A binder for this site on a type II toxin-antitoxin system PemK/MazF family toxin faced a mixed chemical problem. The bacterial protein presented exposed backbone and small hydroxyl groups, which need hydrogen-bond partners once buried, alongside nonpolar patches and flexible, positively charged side chains.

The target sequence was: MTGSSDQPFIRRDVVLVNFLFSEETGSKRRPVLVLSSPEYHQGRQESVVAAVTSNTRRVLPGDLLMDDWEHAGLPLPSVVTGIIRTIKQGMIERKLGQVSDKDMANVEINLINTLGLKG

The starting binder, a nanobody of 119 residues, was: DVQLVESGGGLVQAGGSLRLSCAASGFTSSDYNGYWGRQAPGKGREWVSGISYDGSIIAYASSVKGRFTISRDNAKNTLYLQMNNLKPEDTALYYCARIELGPIDSYEWGQGTQVTVSS

Here is the predicted structure of the unmutated complex.
Amino acid sequence: MTGSSDQPFIRRDVVLVNFLFSEETGSKRRPVLVLSSPEYHQGRQESVVAAVTSNTRRVLPGDLLMDDWEHAGLPLPSVVTGIIRTIKQGMIERKLGQVSDKDMANVEINLINTLGLKG
Amino acid sequence: DVQLVESGGGLVQAGGSLRLSCAASGFTSSDYNGYWGRQAPGKGREWVSGISYDGSIIAYASSVKGRFTISRDNAKNTLYLQMNNLKPEDTALYYCARIELGPIDSYEWGQGTQVTVSS
Repeated sequence: MTGSSDQPFIRRDVVLVNFLFSEETGSKRRPVLVLSSPEYHQGRQESVVAAVTSNTRRVLPGDLLMDDWEHAGLPLPSVVTGIIRTIKQGMIERKLGQVSDKDMANVEINLINTLGLKG
Repeated sequence: DVQLVESGGGLVQAGGSLRLSCAASGFTSSDYNGYWGRQAPGKGREWVSGISYDGSIIAYASSVKGRFTISRDNAKNTLYLQMNNLKPEDTALYYCARIELGPIDSYEWGQGTQVTVSS
């Protein structure tokens, strides 16, 4: 029962997740950004992620309009949202790319503010 | 609730052209981003081209840039892919997808239409 990936998914990876909101469809996939560290992933099956959207019409507080969506492997301009979820690592289908250094730094600033953390 | 049906595939000689269509049925709106992807035999899925809901943003994979043209007709709820100067390496199952515009992207895929380019 090995995973379908040759490497573990790590922080900064943009991955495609197989969510079955309608268990009958099986065709829906969602892009997410991996936020949790490799240390978090050891000894458990979960990963903490931020949802990604190409709906650039509504950029809310806590969202980051990506400067370099192409480097992240996304087909259109995209936003890393402030919508944080825990998923099973086994839901990850494949890696699309990675957010750039600049975009990840801004995501991190947004996470600190969204979660009310002090510096 | 929405079905995506691709058409226009077939067998074509290298250097030829095909126009793919992706029609949506059921209750739909133009409030979605669209894209075309493909899967060659023995290979993973790759995106080919994307187009925003209003057509103002268009992107192409480097392997097809200058040869393929994506378009949409929102009155008919249809996406198109004009493929010119086809090469044997373009042989693949071509599928369309819709990205529903909301706070979280949700990719919905069609079943695909086969394109085979003979040398």

All structures and binding outcomes described here were computed predictions, and none was measured experimentally. Residues were numbered sequentially along each chain, without an antibody numbering scheme, and each mutant was made from the best design so far.

## Mutant 1: N33T

N33, in the binder's CDR1 loop, hydrogen-bonded to the side chain and backbone of target S54 and rested against L76. With N33T, the variant was predicted to bind far less strongly than the starting design. No reliable pose emerged, but the shorter, branched threonine probably could not reproduce the amide's hydrogen bonds.

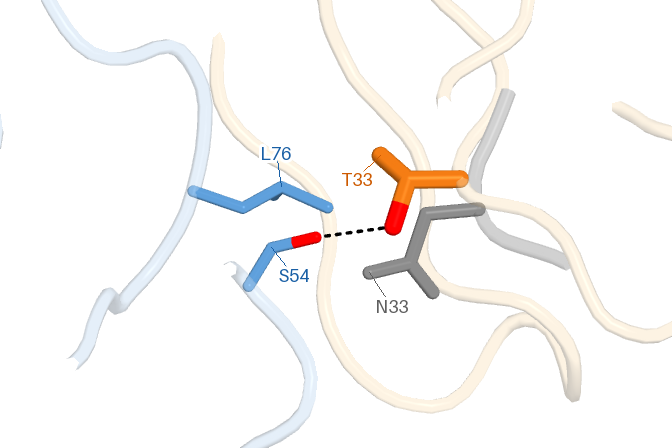
N33T is shown with the old side chain in gray, the new one in orange, and target S54 and L76 in blue. Only one of the repeated predictions is pictured each time, with dashes for its possible hydrogen bonds; the description keeps to bonds found in a majority of the models.

## Mutant 2: L101A and Y107I

In CDR3, L101 lay against target N55, while Y107 contacted target R29 and P31 and shared a backbone hydrogen bond with R29. Together, L101A and Y107I gave a much worse predicted binder. The complex could not be modelled confidently. Both replacements removed contact surface, but their effects could not be separated.

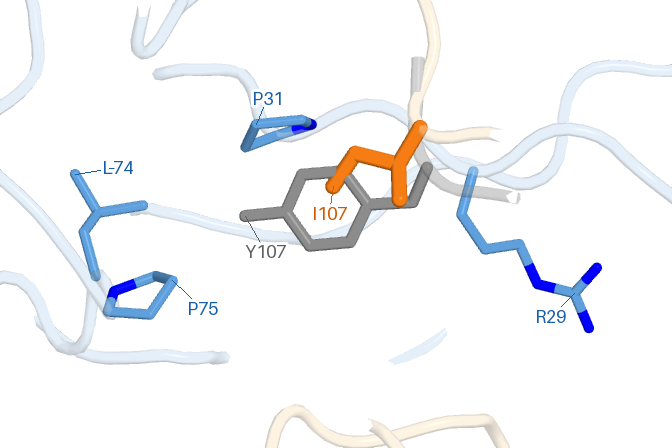
Y107I is shown with target R29, P31, L74 and P75.

## Mutant 3: I99L

I99 of CDR3 only grazed target S54. After I99L, predicted binding deteriorated sharply. Leucine made fuller contact with S54, but binder G102 lost its backbone hydrogen bond to target T53, and binder I104 left target A51 and I83. Moving the side-chain branch may have distorted the loop.

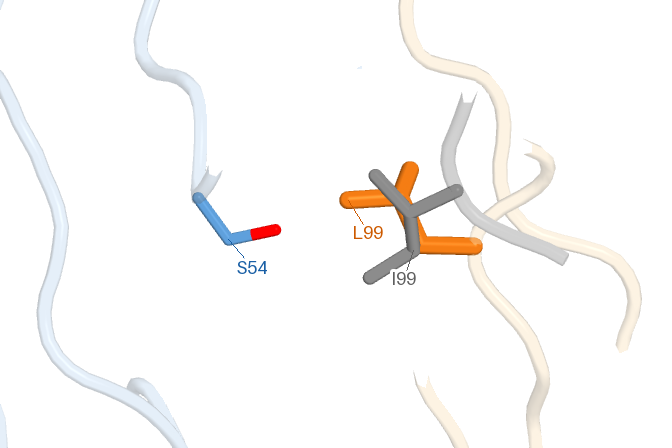
I99L is shown beside target S54.

## Mutant 4: Y107E

Y107E put a carboxylate in place of the binder ring that met target R29 and P31. The computed result was a large loss of binding. No dependable pose was found. Any attraction to R29 apparently failed to compensate for removing the tyrosine.

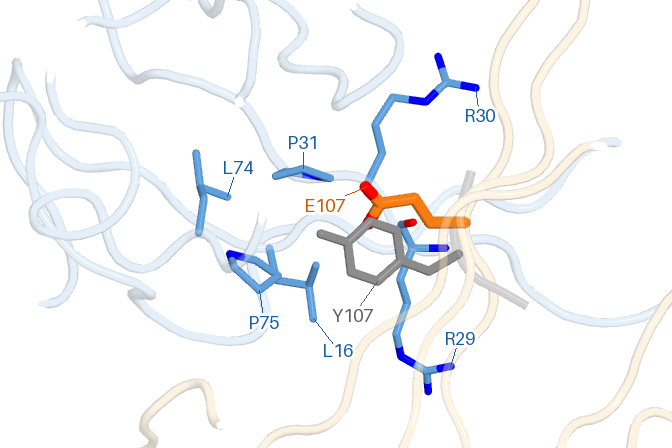
Y107E is shown among target L16, R29, R30, P31, L74 and P75.

## Mutant 5: G50E

G50 of CDR2 made only marginal contact with target P75 and L76. The binder with G50E was predicted to underperform the best design so far by a wide margin. Its placement was uncertain, but glutamate plausibly brought bulk and charge into a tight, nonpolar space.

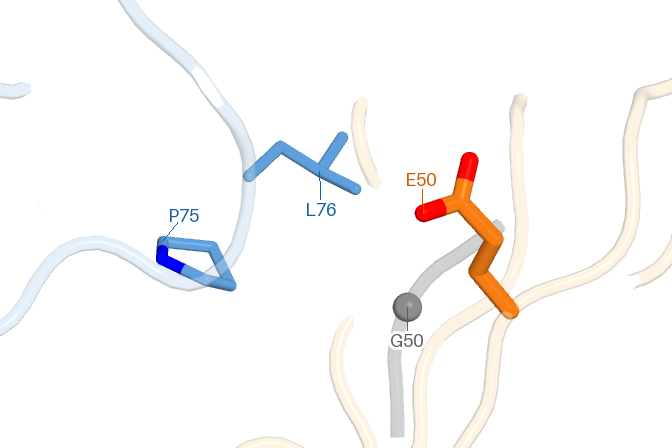
G50E is shown with target P75 and L76.

## Mutant 6: G50M and A59F

G50M and A59F enlarged two CDR2 residues, the first brushing target P75 and L76 and the second P75 alone. Predicted affinity came out far behind that of the best design so far. The binder had no well-defined pose, and crowding from either replacement could have been responsible.

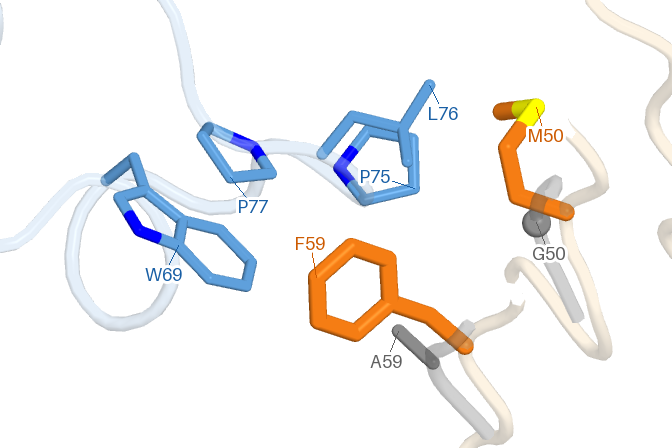
G50M and A59F are shown with target W69, P75, L76 and P77.

## Mutant 7: G50M

G50M alone replaced the binder glycine next to target P75 and L76. This variant was predicted to bind much less strongly than the best design so far. Again no pose was reliable. Methionine thus did harm without A59F, and since it is uncharged, size seemed the likely problem.

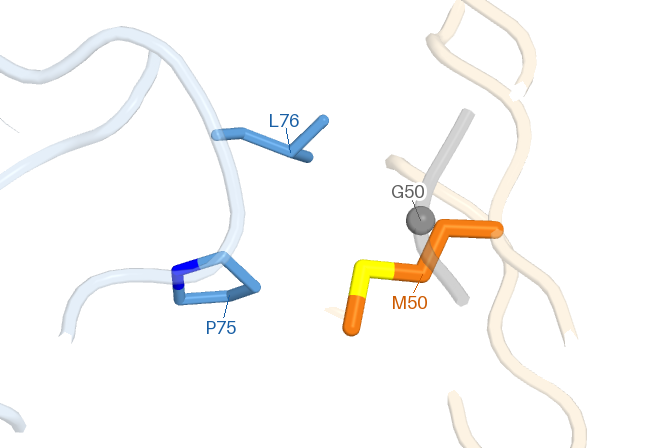
G50M is shown beside target P75 and L76.

## Mutant 8: S106R

S106 of CDR3 lightly touched target K28, R29 and R30. S106R yielded a worse predicted binder. The pose shifted, leaving the arginine just within reach of target T25. Binder Y107 gained contact with target R30, but G102 lost its hydrogen bond to target T53, and I104 its packing against target A51 and I83. A long cation beside this basic stretch may have displaced the loop.

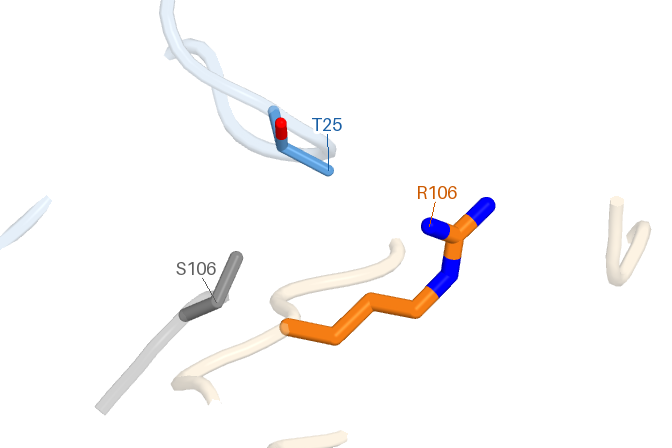
S106R is shown with target T25, the old binder laid onto the new pose.

## Mutant 9: G50R

G50R introduced a positive side chain where the binder's glycine had skimmed target P75 and L76. Modelled binding deteriorated greatly. No trustworthy complex resulted. Acidic, neutral and basic replacements had now fared alike, which suggested a lack of room.

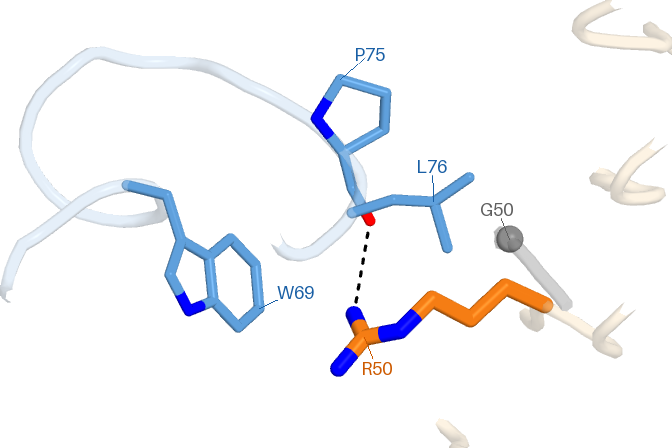
G50R is shown with target W69, P75 and L76.

## Mutant 10: Y107L

Y107L substituted an aliphatic side chain for the binder tyrosine lying on target R29 and P31. The prediction was a large loss of binding. The pose was unresolved, but hydrophobicity alone appeared insufficient at this position.

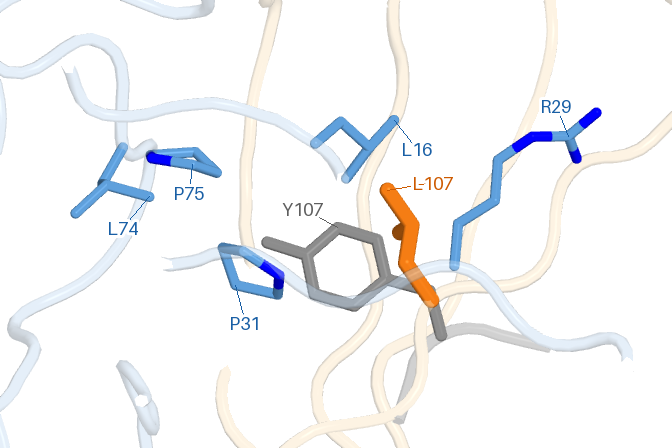
Y107L is shown among target L16, R29, P31, L74 and P75.

## Mutant 11: D105W

D105 of CDR3 hydrogen-bonded to target T53 and S54, paired its backbone with that of V52, and touched P31. The binder with D105W was predicted to fall far short of the best design so far. It could not be placed with confidence. A bulky indole presumably neither fitted nor replaced the carboxylate as a hydrogen-bond acceptor.

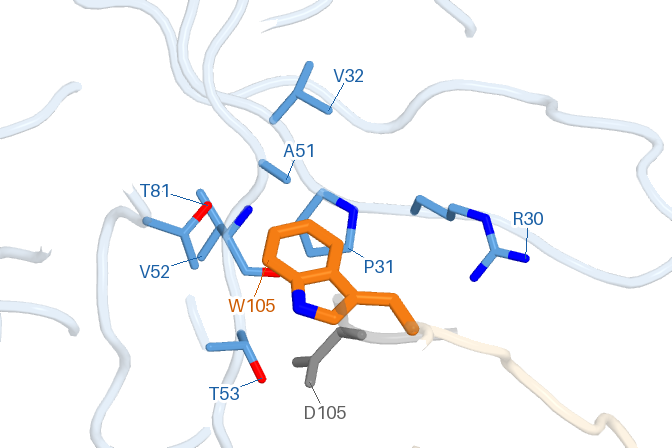
D105W, laid onto the earlier design's pose, is shown with target residues including P31, V52 and T53.

## Mutant 12: Y107F

Y107F removed only the hydroxyl from the binder residue contacting target R29 and P31. Computed affinity came out far behind that of the best design so far. No convincing pose remained. Every replacement tried here lacked the phenolic hydroxyl, suggesting that it mattered, although the contacts did not show why.

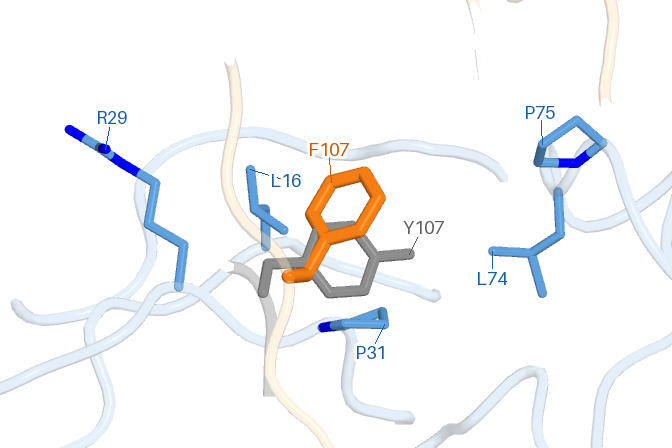
Y107F is shown among target L16, R29, P31, L74 and P75.

## Mutant 13: L101Y

L101Y placed an aromatic ring where the binder's leucine had met target N55. The variant was predicted to bind far more weakly than the best design so far, still the starting sequence. Its pose was indeterminate, and the ring may have been too large for this part of the loop.

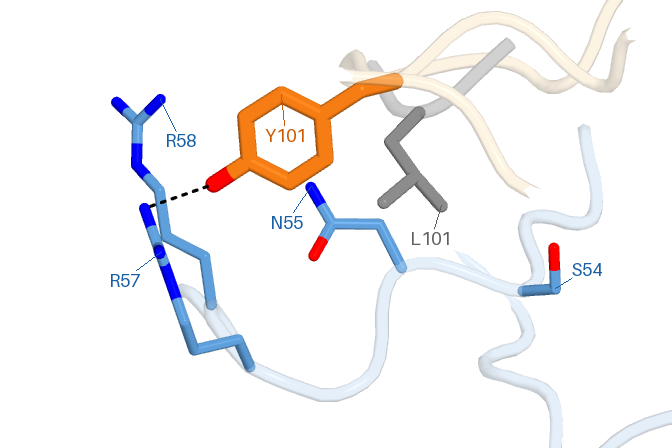
L101Y is shown with target S54, N55, R57 and R58.

## Mutant 14: I104M

I104 of CDR3 sat against target A51 and I83. I104M gave a better predicted binder and was carried forward. Methionine kept both contacts and also reached target R85, probably because it is longer and more flexible. Elsewhere, binder Y53 gained a hydrogen bond to target R57, and binder W109 met target L16. Binder D31 lost its salt bridge to R57, and L101 its contact with target N55.

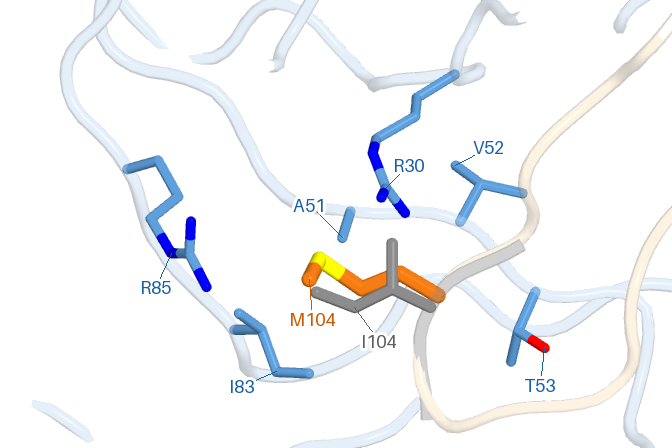
I104M is shown with target residues including A51, I83 and R85.

## Mutant 15: Y35W and L101I

Y35 of CDR1 rested on target P75, whereas binder L101 now had no steady contact. After Y35W and L101I, predicted binding improved over the I104M design, and both were kept. Tryptophan stayed on P75, and isoleucine restored contact with target N55. Binder D54 gained a salt bridge to target R57, while M104 lost contact with target R85. A broader ring on the proline or a better aliphatic fit could have helped, but neither replacement was tested alone.

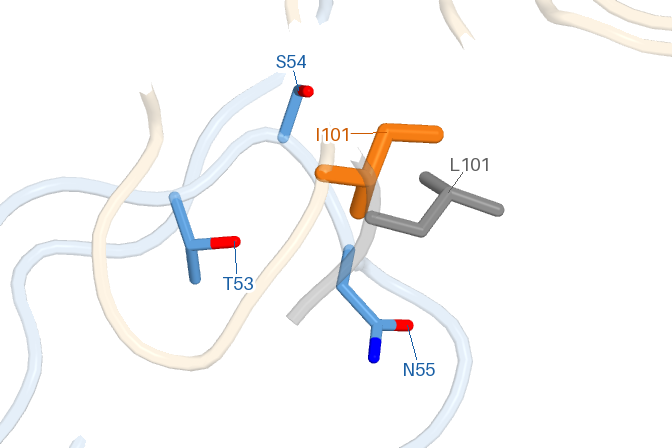
L101I is shown with target T53, S54 and N55.

## Mutant 16: G34M

G34 of CDR1 scarcely reached target L76. The predicted affinity of the G34M variant came out ahead of the best design so far, and the replacement was retained. Methionine touched L76 just as faintly. The backbone of binder S62 gained a hydrogen bond to target E70, and binder E108 lost its salt bridge to target K28. These contacts did not clearly explain the gain, which may have reflected packing within the nanobody.

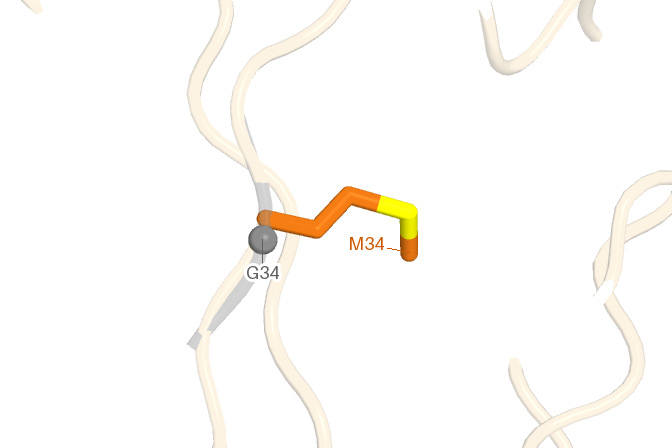
G34M is shown with no target residue close enough to be drawn.

## The resulting interface

The best design overall carried G34M, Y35W, L101I and I104M. It had a confidently modelled interface and was predicted to bind far better than the start.

Its sequence was: DVQLVESGGGLVQAGGSLRLSCAASGFTSSDYNMWWGRQAPGKGREWVSGISYDGSIIAYASSVKGRFTISRDNAKNTLYLQMNNLKPEDTALYYCARIEIGPMDSYEWGQGTQVTVSS

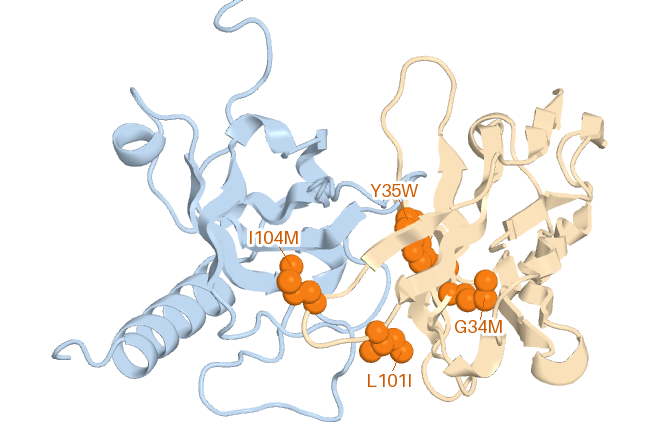
The final complex is shown with the target in pale blue, the binder in pale orange, and side chains differing from the start as orange spheres.

The predictions favored a CDR3 that satisfied the target's backbone and hydroxyl groups. Binder D105 bonded to target V52, T53 and S54, the backbone of G102 to target T53, and that of Y107 to target R29. Around these, they favored an aliphatic residue at 101 against target N55 and a flexible, nonpolar methionine at 104, which in the final model met target R30, A51 and, once more, R85.

Outside CDR3, the favored design covered target P75 with the aromatic rings of W35 and W47, offered the amide of N33 to target S54, and surrounded target R57 with the polar groups of Y53, D54 and S56. It also had methionine at 34, despite little direct contact. The predictions argued against long side chains at binder position 50, arginine at 106, threonine at 33, leucine at 99, large rings at 101 or 105, and exchanging Y107 even for phenylalanine.